The target is muscle fatty acid-binding protein.

Target sequence: MSIVGKYEMISSDNFGEYLKAVGVGMIQRNLAEKAKPTVEISESGGKYTLKTLTALKNTEIVFTLGQEFDEETADGRKSKSTMTKEGDKLVHVQKIGDEAATTTREFFPTEMKAVFSAKGVVATRVYKRL

Starting minibinder sequence: SENKSAAFLLNPYDRRMRAILIREIAAMTRKVLGEVPPEIMRKLESMGVDELRRLKSQIERLPFG

Structure prediction before any mutation:
Amino acid sequence: MSIVGKYEMISSDNFGEYLKAVGVGMIQRNLAEKAKPTVEISESGGKYTLKTLTALKNTEIVFTLGQEFDEETADGRKSKSTMTKEGDKLVHVQKIGDEAATTTREFFPTEMKAVFSAKGVVATRVYKRL
Amino acid sequence: SENKSAAFLLNPYDRRMRAILIREIAAMTRKVLGEVPPEIMRKLESMGVDELRRLKSQIERLPFG
């Protein structure tokens, strides 16, 4: 199925601990945990755009599947990142030296389940498909 | 931590910049949380100008998931 669409967060588990593991400070973690993001995915010309929308700020990532790109991590470091599609899963890997953070987004007809992992810490966010 | 009296405050420019940054970050916090929890306000009030600038920058770049 197409991953293109709009997704509204309906649940979040352990996201603050994941952010702590990747180096995000206390105030920023409180904001990120309580923010209620909408994710919008679009595709044009072989490129995908993943937007994250909140009341505070909108951000976006533009990528081609399988093609490495430069990205800034949650704690402000530079990573070499890839997005790959494995069936109905979009796998996002951010690498900084020997460290890695992975976000796996699995798409279903009515929802998207995002799993964040780094340094043995796992967080889950579930989004309703609009 | 050091004495919080007015005699311990920074120069006039830094005091003004701190107040502006604290107000801005508190507004960002209230927009997301609906309030500014007392522990967050106390943390902000304990920070210097450079720390507050870094925090604001980090909040502005924070991925929200």

All structures and effects on binding described here are computed predictions, not measurements.

## Candidate 1

In the binder's second helix, M28 rests on target L56, and L33 on target L31 and K34. What does M28→L/L33→F do?

Result: Computed binding goes down, and the starting design remains the incumbent, the best so far. Binder L28 still meets target L56, and F33 adds target N30 to the old partners. These contacts do not explain the decline.

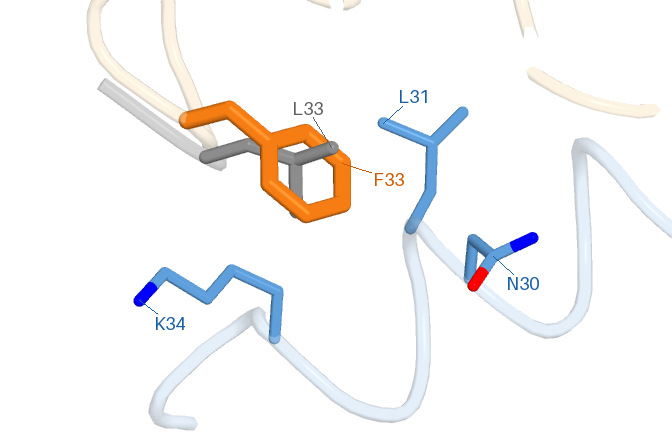
L33→F beside target N30, L31 and K34, with the old side chain gray, the new one orange and target residues blue. In every panel, a dashed line is a polar contact in that particular model; the text goes by what most predictions agree on, which may be fewer bonds.

## Candidate 2

In the binder's tail loop, P63 touches target A74, and the G65 backbone hydrogen-bonds to target Y127. How does P63→K/G65→Q fare?

Result: It comes out ahead in the prediction and becomes the incumbent. K63 forms a salt bridge with target E71. Q65 lies against target F116, its backbone bonding to Y127 and taking over binder F64's bond to target R125. Binder L62 and F64 also reach target K57. The tail probably sits better against the target's strands, though neither edit is tested alone.

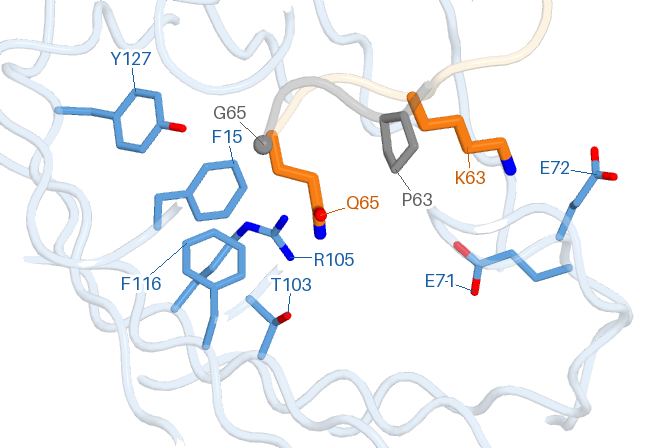
P63→K/G65→Q among target residues including E71, F116 and Y127.

## Candidate 3

Binder E39, in the third helix, only grazes target M26. L62, in the tail, contacts target Q28 and bonds through its backbone to target K57. What follows from E39→F/L62→T?

Result: The predicted effect is negative. F39 settles against target M26 and N30, while T62 keeps the backbone bond but loses target Q28. Threonine may be too short to fill leucine's place.

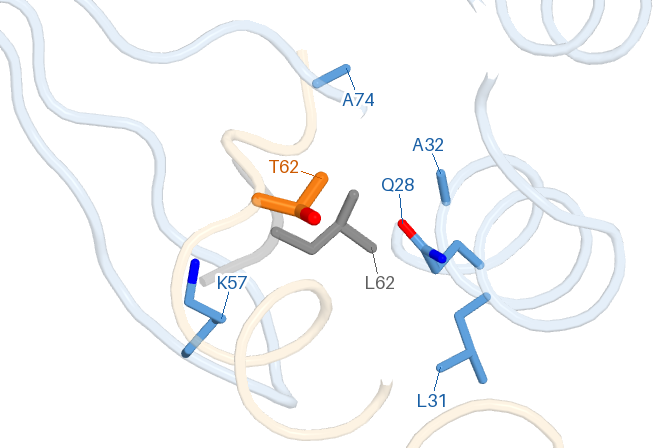
L62→T with target Q28, L31, A32, K57 and A74.

## Candidate 4

In the binder's fourth helix, L55 leans on target I27 and Q28, and Q58 hydrogen-bonds to that same Q28. How does L55→F/Q58→L compare with the incumbent?

Result: It is computed to be strongly unfavorable. F55 keeps both partners, but L58 cannot make the hydrogen bond and scarcely reaches target Q28. Binder F64 also leaves target L31. Ring bulk at 55, the lost bond or both could be responsible.

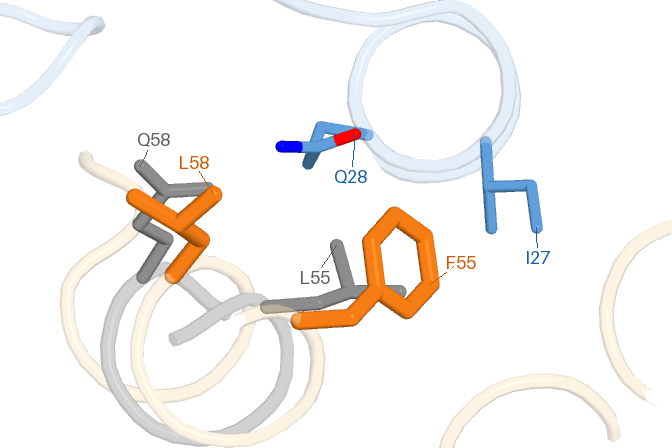
L55→F/Q58→L next to target I27 and Q28.

## Candidate 5

Binder V32, in the second helix, nestles among target L31, K34, A35 and L56. I40, in the third, meets target I27 and N30. What is the effect of V32→L/I40→A?

Result: Computed binding falls. L32 trades target K34 for T54, and A40 makes no lasting contact. Gains at binder K31 and Q58 may be too little to offset the nonpolar surface removed at 40.

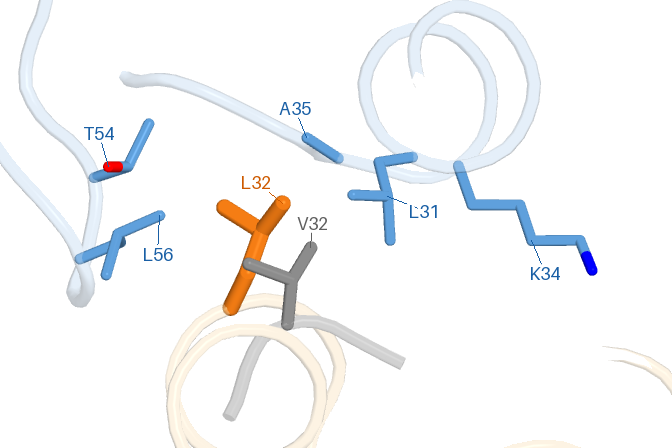
V32→L amid target L31, K34, A35, T54 and L56.

## Candidate 6

Binder I40 touches target I27 and N30, while the tail's F64 is surrounded by target L31, A32, A35, T54, L56 and K57. Where does I40→L/F64→L land?

Result: It comes out behind in the prediction. L40 loses target N30, and L64 loses target L31 and A35, although its backbone bonds to target T52. Leucine probably fills this broad pocket less fully than a ring.

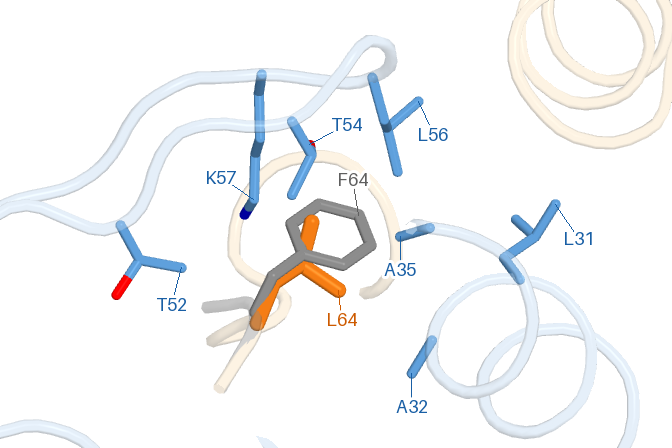
F64→L with target neighbors including L31, A35, T52 and L56.

## Candidate 7

Binder L33 and the fourth helix's I59 both lie against target L31, with L33 also reaching target K34. What happens with L33→W/I59→H?

Result: The predicted effect is strongly negative. The binder cannot be placed reliably, so its new contacts are unknown. A bulky indole and a polar imidazole might fit poorly around a target leucine.

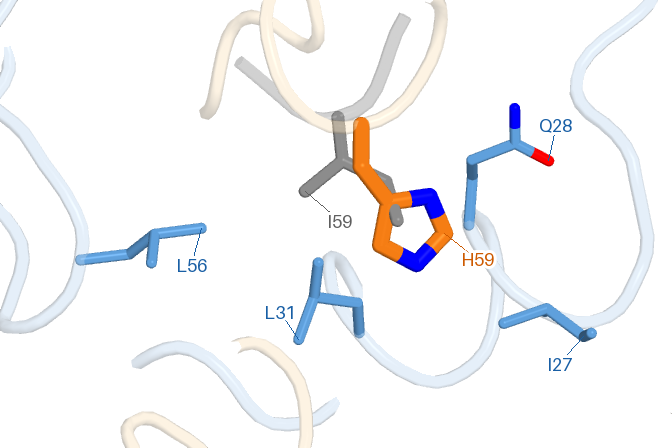
I59→H shown with target I27, Q28, L31 and L56.

## Candidate 8

Binder V32 sits between target L31, K34, A35 and L56, and E39 brushes target M26. How does V32→W/E39→I change the picture?

Result: Computed binding drops sharply. W32 hydrogen-bonds to the backbone of target L31 and reaches T54 and A55, but binder M28 and T29 lose target L56 and L31, respectively. I39 remains marginal. The large ring may wedge the second helix away from the target.

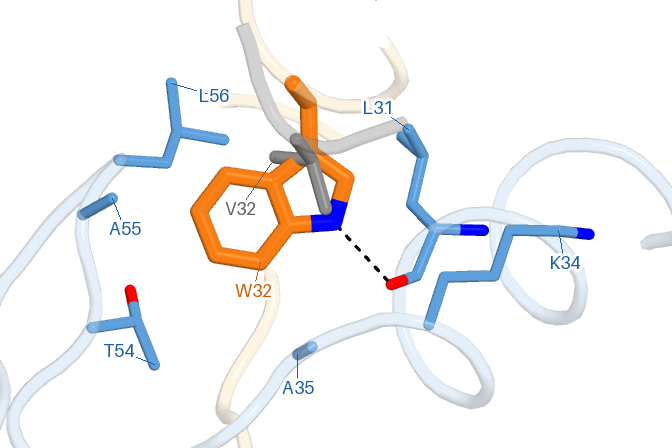
V32→W among target L31, K34, A35, T54, A55 and L56.

## Candidate 9

Binder K43, in the third helix, lies along target M26 and I27. Q65 contacts target F116, with backbone bonds to target R125 and Y127. What comes of K43→W/Q65→M?

Result: The pair is computed to be very unfavorable. Both positions keep their partners, and M65 adds target F15. However, binder V32 loses target K34, and binder L33 and F64 lose target L31, suggesting a shift that loosens packing elsewhere.

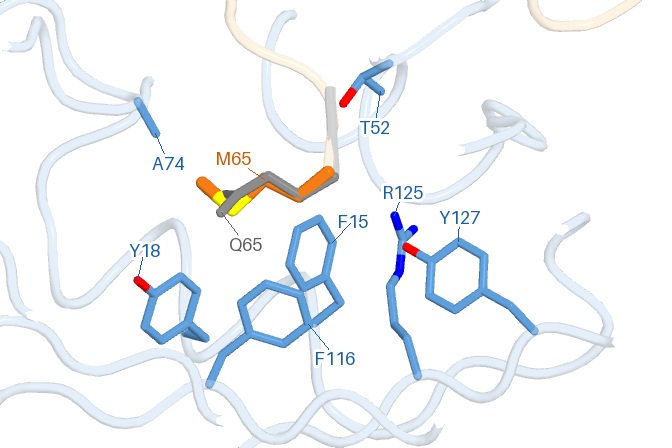
Q65→M near target residues including F15, F116, R125 and Y127.

## Candidate 10

Binder L33 contacts target L31 and K34, while E39 hardly reaches target M26. What does L33→F/E39→K bring?

Result: Computed binding goes up, and both edits carry forward. F33 adds target N30, to which K39 also hydrogen-bonds, although binder I40 loses that residue and F64 loses target L31. Since L33→F also appears in candidate 1, the difference may lie in K39, the retained M28 or the altered tail.

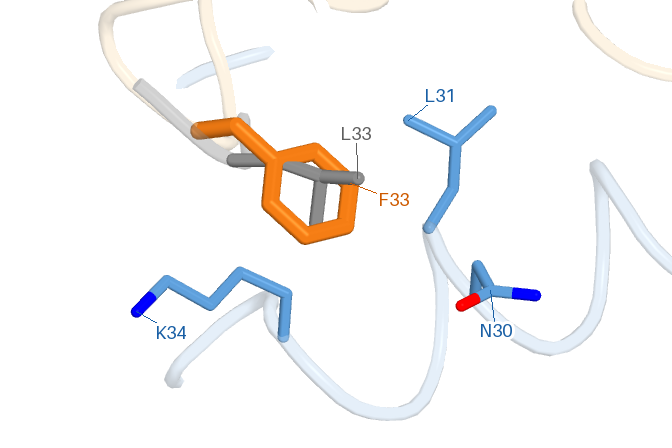
L33→F alongside target N30, L31 and K34.

## Candidate 11

In the binder's fourth helix, I59 touches target L31 and R61 forms a salt bridge with target E72. How does I59→Y/R61→H perform?

Result: It falls far behind in the prediction, with no dependable bound arrangement. Histidine is shorter than arginine and mostly neutral, so it is unlikely to preserve the salt bridge. As in candidate 7, a ring at 59 may also fit badly.

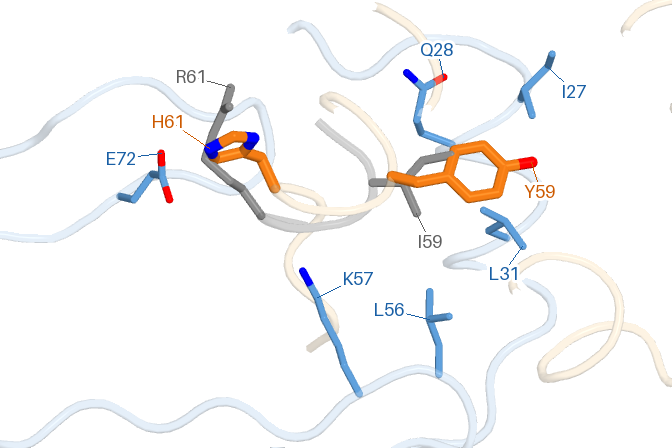
I59→Y/R61→H with target residues including L31, K57 and E72.

## Candidate 12

Binder F33 covers target N30, L31 and K34. L62 meets target Q28, its backbone bonded to target K57. What is predicted for F33→Y/L62→K?

Result: The predicted effect is large and negative. No trustworthy placement emerges, leaving no contacts to interpret. Both edits add polarity, and the cost of burying a hydroxyl or a charge is one possible cause.

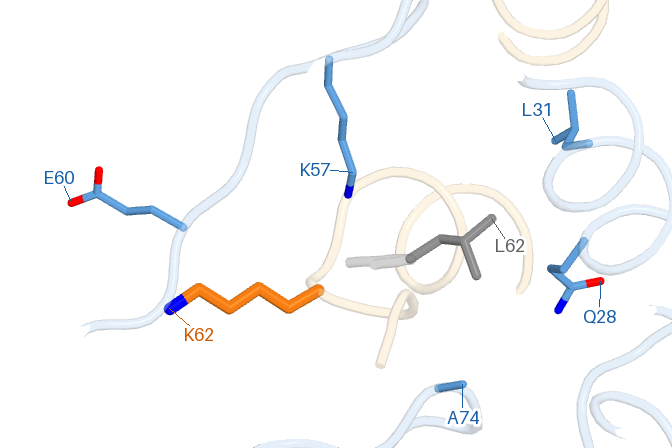
L62→K overlaid on the incumbent's pose, with target Q28, L31, K57, E60 and A74.

## Candidate 13

Binder K43 rests on target M26 and I27, and L62 engages target Q28 and K57. Which way does K43→W/L62→Y move the prediction?

Result: Computed binding goes far down. W43 keeps its partners, while Y62 holds the backbone bond and exchanges target Q28 for L19, V24, A32 and A74. Binder L55 also loses target Q28. The contacts offer no clear explanation, though K43→W, shared with candidate 9, is a suspect.

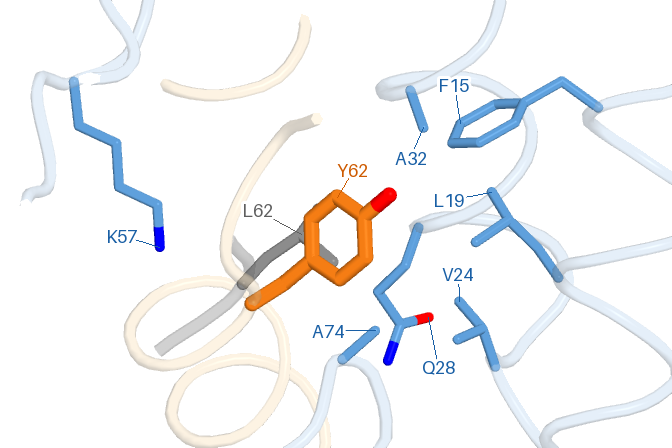
L62→Y among target residues including L19, V24, Q28, A32 and A74.

## Candidate 14

Binder K31, in the second helix, touches target L56, and Q58 hydrogen-bonds to target Q28. What about K31→V/Q58→I?

Result: This candidate is computed to be highly unfavorable. V31 adds target A55, and I58 replaces the hydrogen bond with simple packing. Both new residues branch close to the backbone, which tends to suit helices poorly and may matter here.

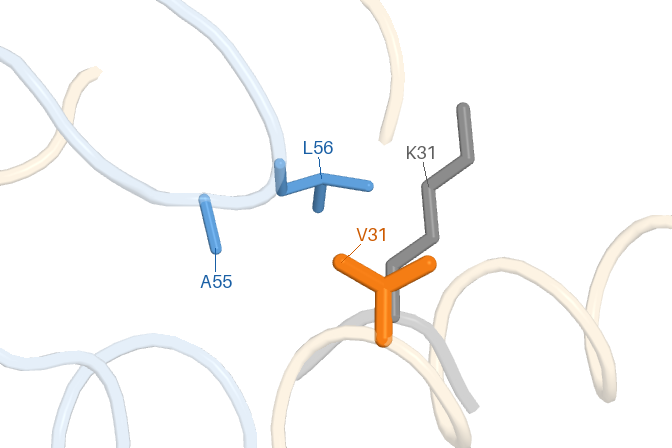
K31→V beside target A55 and L56.

## Candidate 15

Binder Q58 hydrogen-bonds to target Q28. L62 presses on the same residue and makes a backbone bond to target K57. How does Q58→L/L62→M turn out?

Result: The predicted effect is positive, making this the incumbent. L58 and M62 both contact target Q28, and the backbone bond survives. Binder K63 gains target T59, while L55 loses target Q28. Flexible methionine may let the helix end and tail settle together. The hydrogen bond at 58 appears dispensable here, which casts suspicion on L55→F in candidate 4.

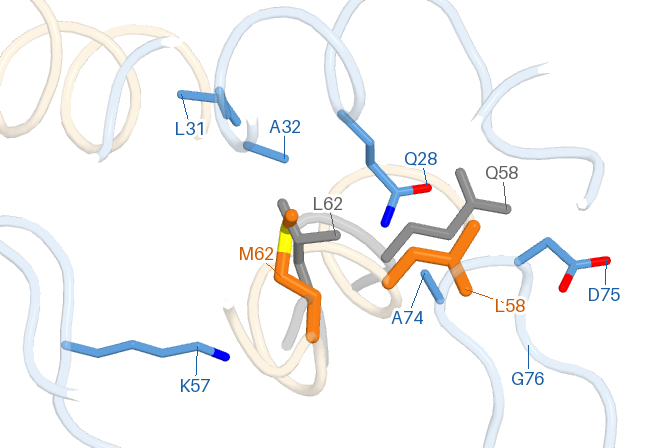
Q58→L/L62→M with target residues including Q28, K57 and A74.

## Candidate 16

In the binder's fourth helix, L55 touches target I27 and the E60 backbone bonds to target K57. What does L55→Y/E60→R do?

Result: It ends up far behind in the prediction. Both contacts persist, but backbone bonds from binder I59 to target K57 and from binder Q65 to target R125 disappear. A ring at 55 may again be too bulky, or arginine may be repelled by target K57.

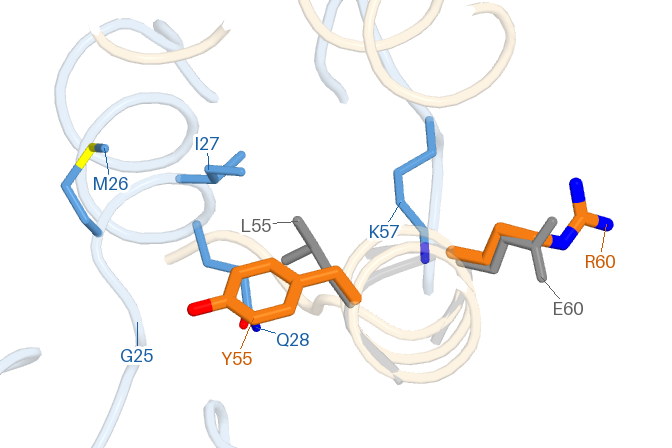
L55→Y/E60→R near target G25, M26, I27, Q28 and K57.

## Candidate 17

Binder K43 contacts target M26 and I27, and E60 holds target K57 through its backbone. What is the outcome of K43→V/E60→D?

Result: The edits are computed to be unfavorable. Both positions retain their partners, and binder L55 regains target Q28, so contacts do not account for it. Valine and aspartate are poorer helix formers than the residues they replace, which might contribute.

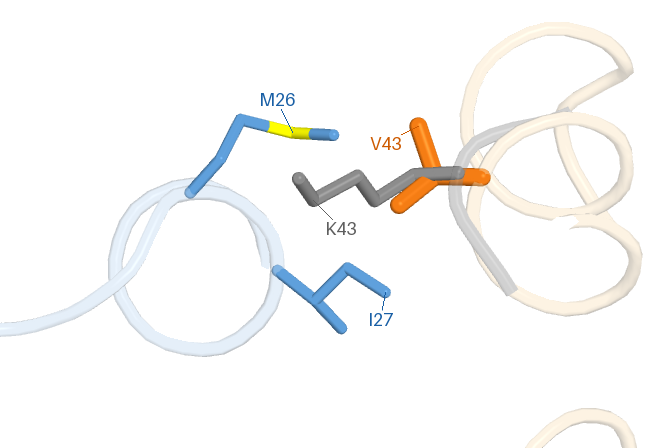
K43→V next to target M26 and I27.

## Candidate 18

On the binder's third helix, I40 meets target I27, while K43 spans target M26 and I27. How does I40→L/K43→L fare?

Result: Computed binding declines steeply. Both leucines touch target I27, but position 43 loses target M26 and binder L44 loses target I27. Farther away, binder I59 and K63 let go of target K57 and T59, respectively. Packing around target I27 seems sensitive to side-chain shape.

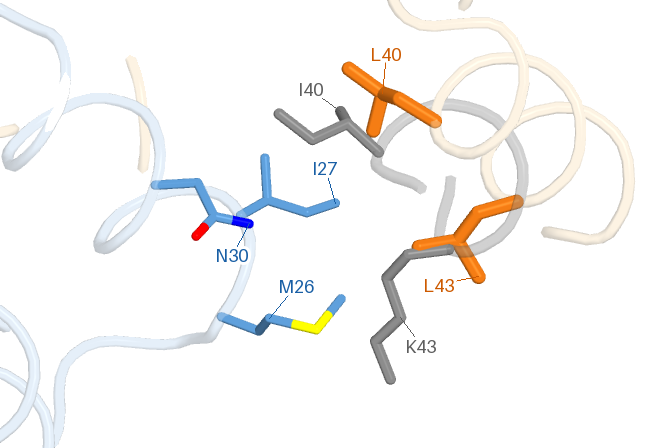
I40→L/K43→L with target M26, I27 and N30.

## Candidate 19

Binder F33 lies across target N30, L31 and K34, and L58 against target Q28. What follows from F33→Y/L58→Y?

Result: The predicted effect is strongly negative, and the incumbent stays. Y33 adds hydrogen bonding to target N30, while Y58 reaches target A74 and D75 and bonds to the A74 backbone. These gains leave the loss unexplained, although new hydrogen bonds may not repay the cost of stripping water from hydroxyls.

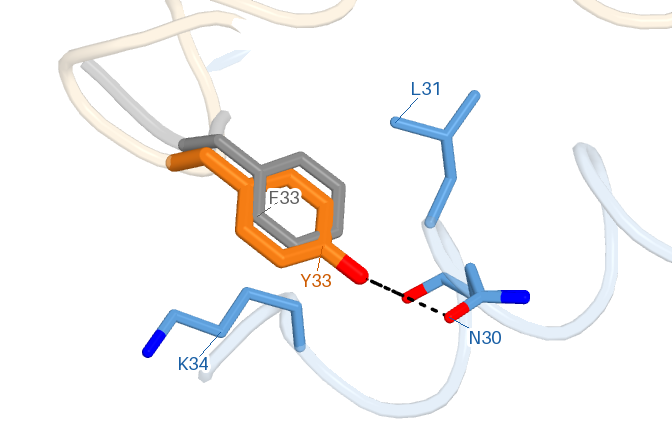
F33→Y beside target N30, L31 and K34.

## What the predictions favor

Candidate 15 is the best overall and comes out far ahead of the start in the prediction. It carries L33→F/E39→K/Q58→L/L62→M/P63→K/G65→Q.

Final sequence: SENKSAAFLLNPYDRRMRAILIREIAAMTRKVFGEVPPKIMRKLESMGVDELRRLKSLIERMKFQ

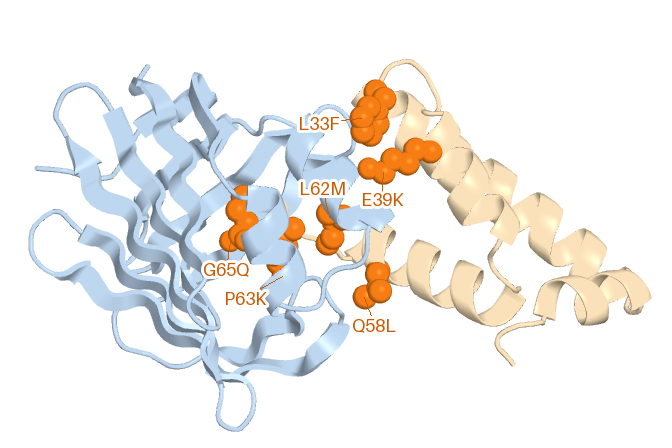
The final complex, with the target pale blue, the binder pale orange and side chains that differ from the start as orange spheres.

The predictions favor closely fitted, mostly nonpolar packing along the target helix from M26 to A35 and on nearby target L56. On the binder, that means a small valine at 32, phenylalanine at 33 and aliphatic residues at 40, 44, 55, 58 and 59, supported by M28, T29 and K31. The long, flexible binder K43 is preferred over target M26 and I27.

They also favor a binder tail anchored to the target's strands. Binder R61 pairs with target E72, flexible M62 meets target Q28, and aromatic F64 fills the pocket around target A32, A35 and L56. The binder backbone bonds to target K57, T52, R125 and Y127. Long polar residues suit binder positions 63 and 65, with K63 ending against target T59 and I61, and Q65 against target F116. The earlier links from binder K63 to target E71 and from binder K39 to target N30 are not among the final contacts.

The predictions argue against tryptophan at binder 32, 33 or 43, tyrosine at 33, rings at 55, 58, 59 or 62, and smaller residues at 40 or 64. Because every edit comes paired with another, these preferences are inferences. Across the candidates, added contact alone is a poor guide to computed binding, so a larger side chain is best judged by how the rest of the interface responds.